# Side-chain chemistry at a nanobody interface with diphthine synthase

The surface of diphthine synthase considered here mixes nonpolar side chains and exposed loop backbone with closely spaced acidic and basic groups. A binder must cover the former without stripping the polar groups of partners, and any charge it brings may meet attraction and repulsion within a short distance.

Target sequence: MTLSLIGLGLGDEKDITVRGLELVKSADLVFLEAYTSLLSAKKEALEAFYGKKIILADRDLIEKEIEEKILIPAKTQNVALLVVGDTFGATTHTDLVLRAKEMGVEVEIVHNASIMNAVGVVGLELYKFGKTTSIPYWEKSFEPEVFYDVISENKERGLHTLCLLDIKADEERFMTVQESLELLKKVEEKRVSGLITSDLFVIGLARIGQADQDIFAGSLSDVLKHDFGDPLHCLIVPGELQVVEEEALRHWQS

Starting nanobody (VHH) sequence: QVQLVESGGGMVQPGGSLRLSCAASGFTVFTFDMSWVRRAPGKGPEWVSYIEAGGGYTDYADSVKGRFTISRDNAKNTLYLQMNSLKPEDTALYYCARHDGFLGSPDILIWGQGTQVTVSS

This is the structural model for those sequences.
């Protein structure tokens, strides 16, 4: 039997593909990857739309128990694992496919929109994005700065940086654009390299793919003042802008 | 079934070297962000080193920069910490740690049991 990895896209229950919906309706077991209460709250709407019972696959299941709870059943049943956005946006999905191959479980993949391609709506060329990085909440015992180095390396090459912002699943806490910029400023205070200044051009994004999405571009100081509202947020630090990109970005400036 | 097992600890004189190993089972080391964390006697956890999934990026705490090197061997599914120029203040229980595979979350979810490193004259 088969494990189907099905991307749900960035919007509501209607964003599933026709192929994805067909696989959900024919599956024996349907799991929803639900690291946070935001994701688990989708369960009832999805069940109503699909006409199928959905089992929540929380953080512990996905990170620790996936072989027992998903792969072993998939040897003898059709199992669907639903992922908001697209599959392969998390390293656990790559590992899941590797593990499935080792166990002789067939995997079918149904793609959908992810934040990594949807950011193109801001008007930057997707081919000009360099390495994506994540900005974490700092803790006293763990204050990584790798995201600053990634931004610096991309800018040296004229490339844009997409910054994914931390989610503290256990605390239901979601990093805001403001928090991410404050952390970048904090690293700059230590390094004094001139990478992060009050006039640095940046783009804040919230809830991309949803009806109430918000995009605001401007100087770091201006973006810091903007209230992006509800999660999920992300940040873009542009590299070298071409004329067409500058023109497109004016739409998102005040 | 997801497990991390550290080894290679022991007693060493100041200025000495040790290589710690962390054997992983139930997942592929290459596909996750990995760290070394240590706990000195009477102290809380202190992050030591980080290696990014897929290779490329590494990072170190200031106290160990230039002395410690994190690496991995994908064929053996093993993470390493090469520790050179050891100092008494490096004495600690060293843990191998796997970060959460969820994008945008640097949380450490899986820990090993630890291996003791003791640096004394």

All structures and outcomes are computed rather than measured, each effect coming from a comparison of how predicted interfaces rank. Numbering runs sequentially along each chain and follows no antibody scheme. Target residues are identified as such, and all others belong to the nanobody. Each design is made from, and compared with, the best so far, called the template.

## Tryptophan at 103, tyrosine at 104

With tryptophan in place of Leu103 and tyrosine in place of Gly104, the design ranks higher than the starting nanobody and becomes the template. Both positions lie in CDR3. The indole keeps leucine's contacts with target Gly89 and Leu164 and reaches target Met116, while its backbone bonds to target Ser134. Where glycine only grazed the surface, tyrosine rests against target Leu164, Ile167 and Leu232. Together the rings probably bury more nonpolar surface, although their shares cannot be separated.

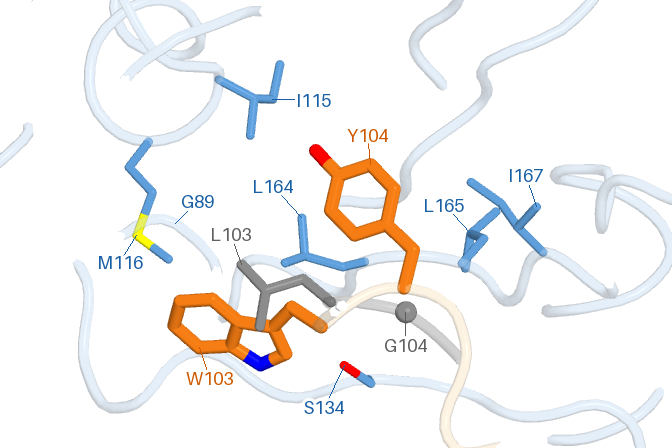
Tryptophan in place of Leu103 and tyrosine in place of Gly104, with old side chains gray, new ones orange and target residues, including Met116, Leu164 and Ile167, blue. These views use one predicted model apiece and draw its polar contacts as dashes; the text goes by what most predictions agree on, which may be fewer bonds.

## Aspartate at 26, alanine at 105

Aspartate in place of Gly26, with alanine in place of Ser105, is predicted to weaken binding. In CDR1, the new carboxylate lies near the like charge of target Glu67. In CDR3, alanine still touches target Ile167 but lacks the hydroxyl that bonded to its backbone. Either cost could explain the decline.

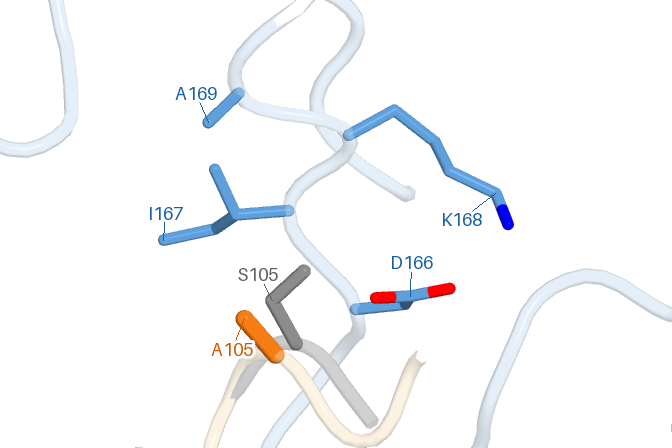
Alanine in place of Ser105, beside target Asp166, Ile167 and Lys168.

## Tyrosine at 32, leucine at 103, aspartate at 109

A design carrying tyrosine in place of Phe32, leucine in place of Trp103 and aspartate in place of Leu109 ranks far lower. Leu103 falls short of target Met116, and Tyr32 in CDR1 keeps target Asp95 but loses target Thr92. Leu109 lay across target Arg59, Glu63 and Lys64, whereas aspartate brings negative charge against that glutamate. Repulsion may explain why the salt bridge from Arg98 to target Glu63 also disappears.

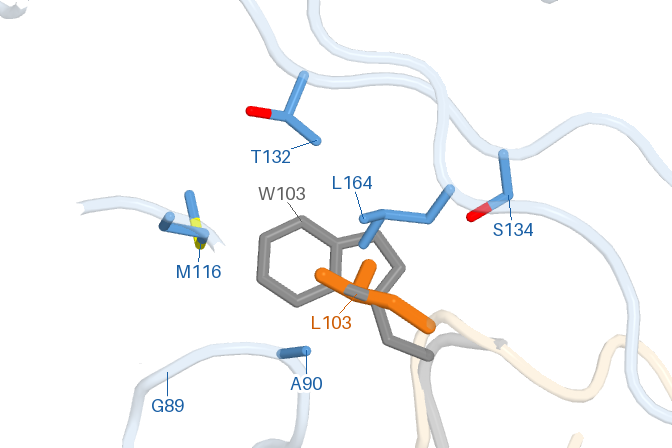
Leucine in place of Trp103, among target Ala90, Met116 and Leu164.

## Tyrosine at 28, serine at 104, tyrosine at 105

The ranking is essentially unchanged by tyrosine in place of Thr28, serine in place of Tyr104 and tyrosine in place of Ser105, so the template stands. Tyr28 in CDR1 lies along target Leu98, Arg99 and Glu102, hydrogen-bonding to the last. Meanwhile, Ser104 gives up the ring's nonpolar contacts, and position 105 loses its bond to target Ile167. Gains in one loop may offset losses in the other.

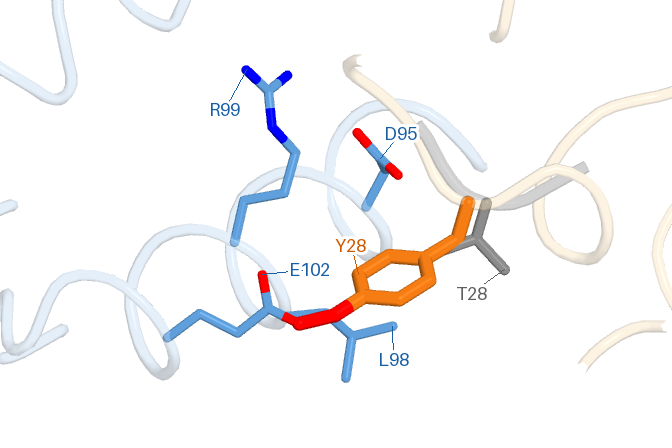
Tyrosine in place of Thr28, with target Asp95, Leu98, Arg99 and Glu102.

## Serine at 102, tyrosine at 107

Predicted binding weakens with serine in place of Phe102 and tyrosine in place of Asp107. The phenyl ring lay against target Tyr35 and Ile167, contacts that the small serine cannot maintain. Asp107 formed a salt bridge with target Lys168, whereas tyrosine finds no stable partner. CDR3 thus loses both packing and charge pairing.

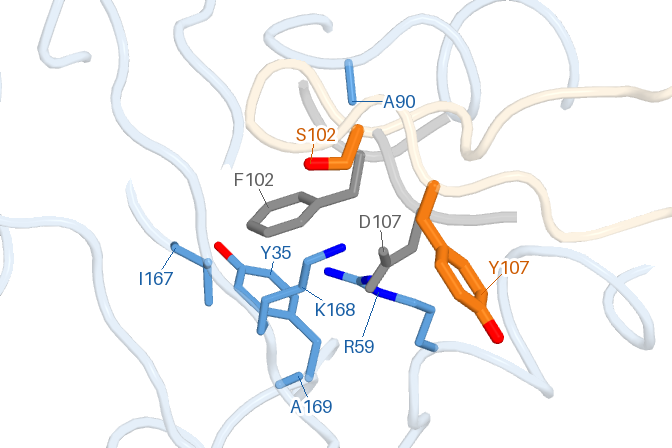
Serine in place of Phe102 and tyrosine in place of Asp107, near target Tyr35, Ile167 and Lys168.

## Aspartate at 55, serine at 100, glutamate at 107

Aspartate in place of Gly55, serine in place of Asp100 and glutamate in place of Asp107 are together predicted to strengthen binding, and all enter the template. Asp100 paired with target Arg59 but crowded the like charge of target Glu63, to which serine instead hydrogen-bonds. The longer Glu107 bridges to both Arg59 and Lys168 of the target, despite nearby acidic residues. The combination plausibly relieves a repulsion while keeping the arginine paired. Asp55 in CDR2 makes no persistent contact.

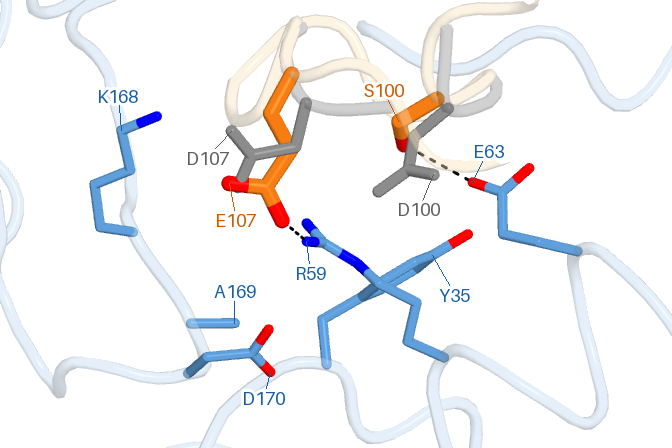
Glutamate in place of Asp107 and serine in place of Asp100, with target Arg59, Glu63 and Lys168.

## Tryptophan at 102, isoleucine at 109

With tryptophan in place of Phe102 and isoleucine in place of Leu109, the design ranks about level with the template and is not carried forward. Isoleucine covers target Arg59 and Glu63 as leucine did. The indole retains phenylalanine's partners and adds target Thr36 and Leu39, so there appears to be room for a larger ring, though no evident reward.

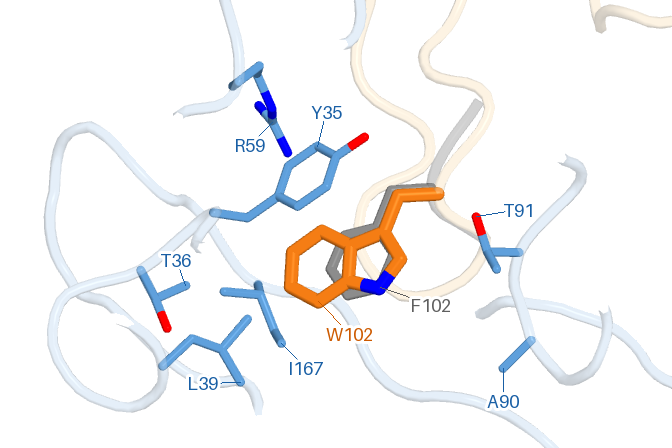
Tryptophan in place of Phe102, beside target Tyr35, Thr36, Leu39 and Ile167.

## Valine at 27, serine at 59, glutamine at 107

Valine in place of Phe27, serine in place of Asp59 and glutamine in place of Glu107 lower the ranking. Glutamine hydrogen-bonds to target Asp166 and the backbone of target Tyr137, but a neutral amide cannot reproduce glutamate's salt bridges. In CDR2, Ser59 abandons aspartate's bonds to the backbone of target Glu145 and Val146. These polar losses are likely causes, since position 27 is marginal to the interface before and after.

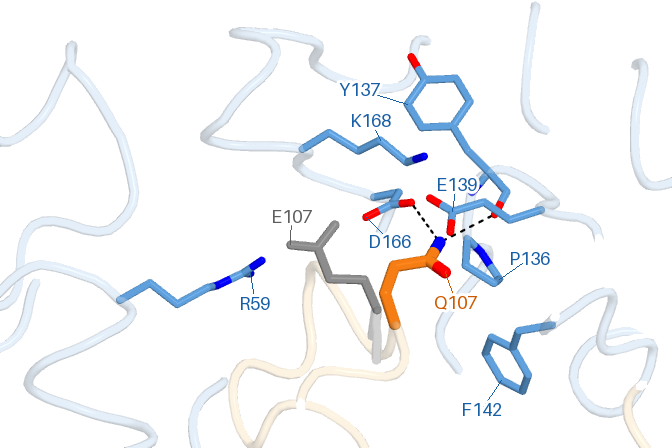
Glutamine in place of Glu107, among target Arg59, Tyr137, Asp166 and Lys168.

## Tryptophan at 31, leucine at 104, arginine at 109

Binding is predicted to weaken with tryptophan in place of Thr31, leucine in place of Tyr104 and arginine in place of Leu109. Trp31 gains packing against target Thr94 and Leu98, while Leu104 keeps target Leu164 and Ile167 but loses target Ala90. Arg109 pairs with target Asp60 at the price of approaching the positive target Arg59. That repulsion, and the lost bond from Thr28 to target Asp95, may help outweigh the gains.

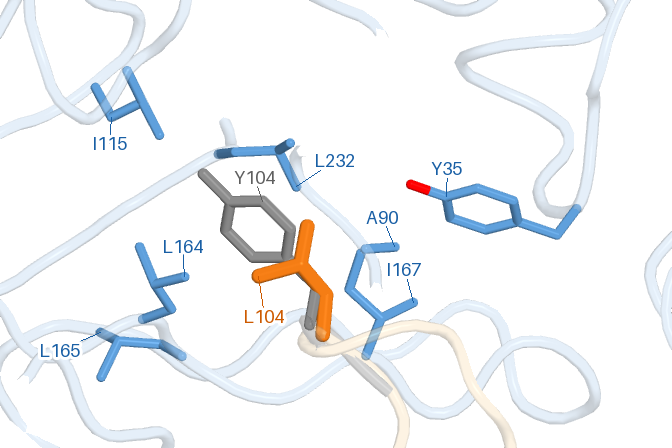
Leucine in place of Tyr104, near target Ala90, Leu164 and Ile167.

## Histidine at 35, valine at 103

Histidine in place of Ser35 and valine in place of Trp103 give a design that ranks far lower. His35 in CDR1 gains contact with target Phe142. Valine preserves the backbone bond to target Ser134 but no longer reaches target Thr91 or Met116, and several framework contacts with target Lys140 and Ser141 lapse. As with leucine earlier, a smaller residue at 103 may leave a nonpolar space underfilled, although histidine could share the blame.

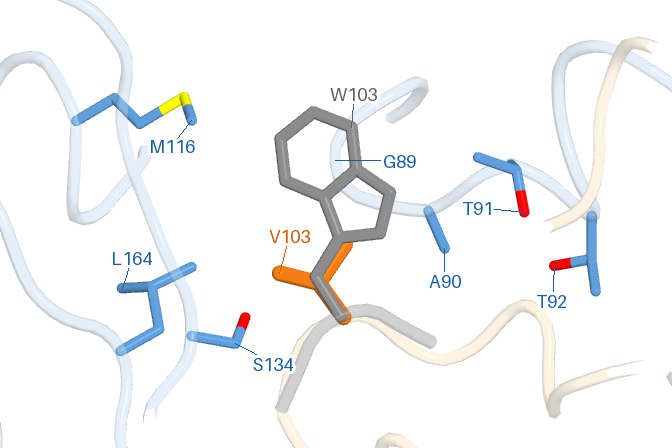
Valine in place of Trp103, with target Thr91, Met116, Ser134 and Leu164.

## Tyrosine at 32, serine at 106

Combining tyrosine in place of Phe32 with serine in place of Pro106 raises the ranking and yields a new template. Tyr32 keeps the packing against target Thr92 and Asp95 and adds a hydrogen bond to the latter. Ser106 stays against target Pro136, touches target Phe142 and bonds to target Asp166 and Lys168. Serine offers a hydroxyl and a backbone NH, both absent from proline, which probably suit these charged neighbours. The result also suggests that the earlier decline with Tyr32 owed more to its companion substitutions.

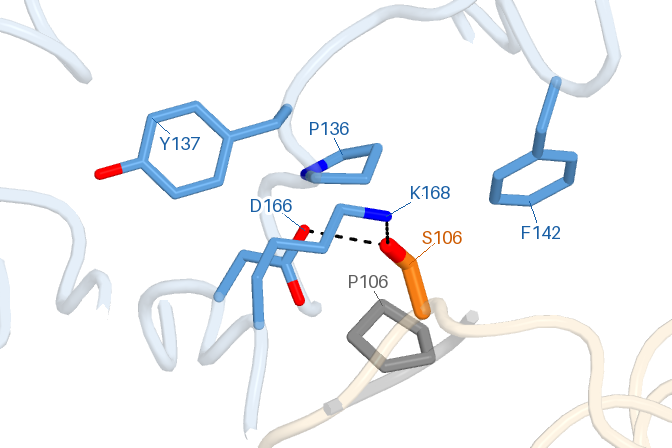
Serine in place of Pro106, beside target Pro136, Phe142, Asp166 and Lys168.

## Serine at 30, proline at 100

Serine in place of Phe30 and proline in place of Ser100 are predicted to weaken binding greatly. Neither residue at 30 engages the target consistently. Proline removes the hydrogen bond to target Glu63 and restricts the backbone, which may distort CDR3. The bond from Tyr32 to target Asp95 is also lost, consistent with a wider disturbance.

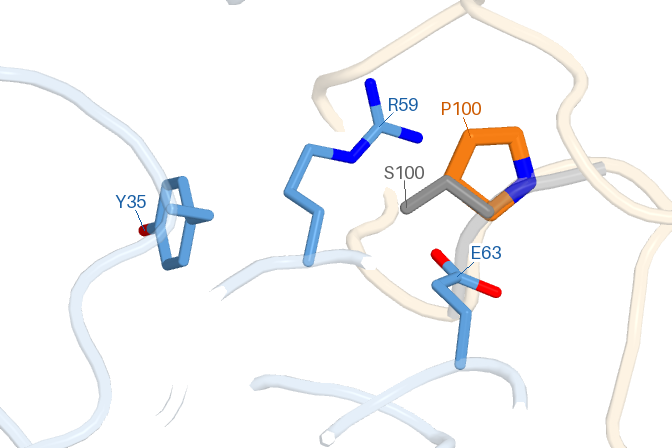
Proline in place of Ser100, near target Tyr35, Arg59 and Glu63.

## Asparagine at 26, glycine at 104

The design with asparagine in place of Gly26 and glycine in place of Tyr104 ranks lower. Asn26 gains a backbone bond to target Arg99. Glycine, however, surrenders the packing against target Leu164 and Ile167 and the backbone pairing with the latter, and neighbouring Trp103 loses its bond to target Ser134. Added flexibility may loosen this part of the loop.

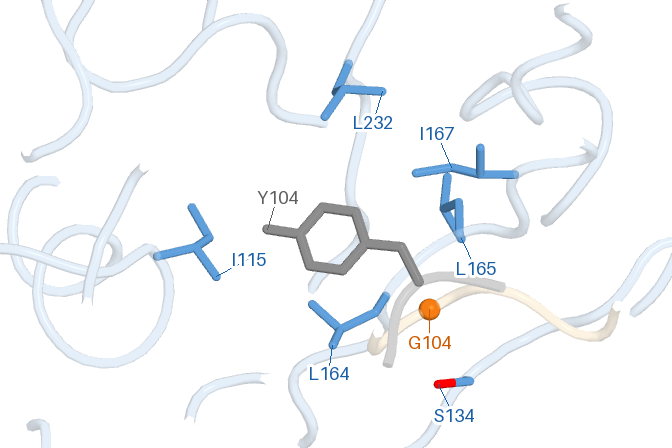
Glycine in place of Tyr104, with target Ser134, Leu164 and Ile167.

## Tryptophan at 58, tyrosine at 98, leucine at 104

The ranking falls steeply with tryptophan in place of Thr58, tyrosine in place of Arg98 and leucine in place of Tyr104. Position 58 in CDR2 remains peripheral. At the base of CDR3, Tyr98 still hydrogen-bonds to target Glu63 but cannot supply the salt bridge. Leu104 now meets target Ser134 instead of target Leu164 and Ile167. Because leucine kept those partners previously, the shift probably depends on the surrounding substitutions.

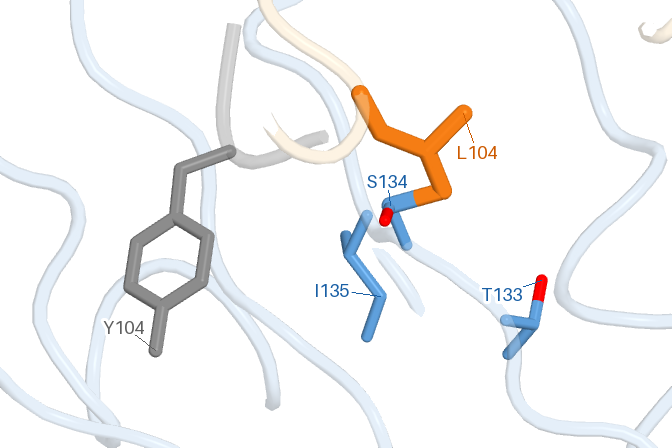
Leucine in place of Tyr104, with the old binder superposed on the new pose beside target Thr133, Ser134 and Ile135.

## Alanine at 52, aspartate at 102, isoleucine at 105

Weaker binding is predicted for alanine in place of Glu52, aspartate in place of Phe102 and isoleucine in place of Ser105. Alanine removes a CDR2 salt bridge to target Lys131, although Asp55 takes up that partner. Asp102 still touches target Tyr35, but a carboxylate is presumably costly to shield from water there. Ile105 trades the hydrogen bond to target Ile167 for packing against target Tyr35 and Ile167.

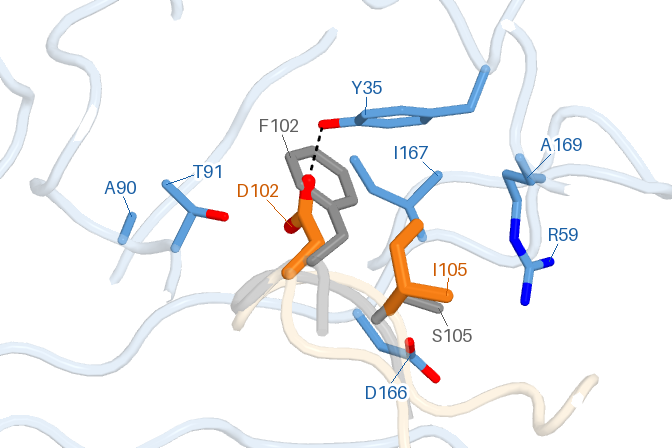
Aspartate in place of Phe102 and isoleucine in place of Ser105, near target Tyr35 and Ile167.

## Tyrosine at 31, isoleucine at 59, lysine at 100

With tyrosine in place of Thr31, isoleucine in place of Asp59 and lysine in place of Ser100, the design ranks far below the template. Tyr31 spreads over target Thr91, Thr94, Asp95 and Leu98. Ile59 touches target Pro144 but forfeits the bonds to the adjoining backbone, and Lys100 lies against target Tyr35 without bonding to target Glu63. The added packing apparently fails to repay the lost hydrogen bonds.

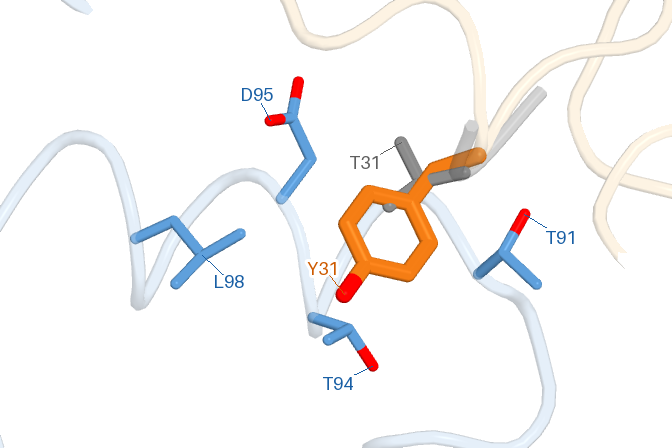
Tyrosine in place of Thr31, along target Thr91, Thr94, Asp95 and Leu98.

## The resulting interface

The best design overall is the template established by tyrosine in place of Phe32 and serine in place of Pro106. It also inherits Asp55, Ser100, Trp103, Tyr104 and Glu107. It ranks far higher than the starting nanobody, and its interface is predicted with confidence.

Final sequence: QVQLVESGGGMVQPGGSLRLSCAASGFTVFTYDMSWVRRAPGKGPEWVSYIEAGDGYTDYADSVKGRFTISRDNAKNTLYLQMNSLKPEDTALYYCARHSGFWYSSEILIWGQGTQVTVSS

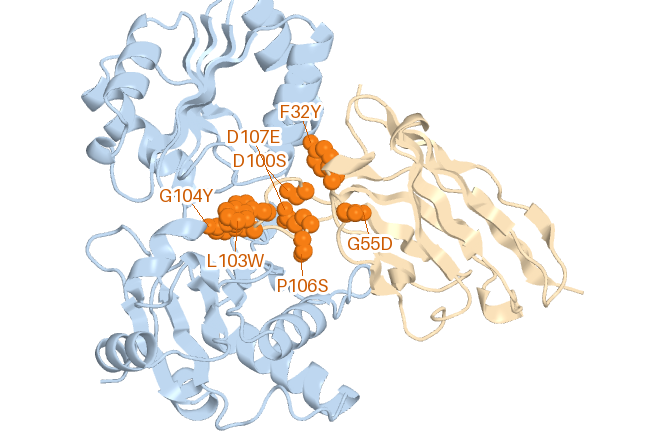
The whole final complex, with the target pale blue, the binder pale orange and side chains that differ from the start as orange spheres.

Since every design changes several residues, preferences at single positions remain inferences. The predictions favor an aromatic centre in CDR3: tryptophan at 103 reaching target Met116, phenylalanine or tryptophan at 102 against target Tyr35, and tyrosine at 104 over target Leu164 and Ile167. Serine at 104 is tolerated in one design that gains tyrosines elsewhere.

Around this centre, they favor closely matched polar groups. Arg98 and a small, neutral Ser100 engage target Glu63, serines at 105 and 106 bond to the target loop from Asp166 to Lys168, and glutamate at 107 pairs with target Arg59. Outside CDR3, Tyr32 bonds to target Asp95, while Asp59 and framework Trp47 hold the target stretch from Lys140 to Val146. Leucine or isoleucine suits position 109.

The changes to avoid, on these predictions, are smaller aliphatic residues at 103, small polar residues at 102, proline or lysine at 100, either charge at 109, and loss of the charged groups at 59, 98 or 107. Extra aromatic contact at 31 does not rescue designs that give up interactions elsewhere.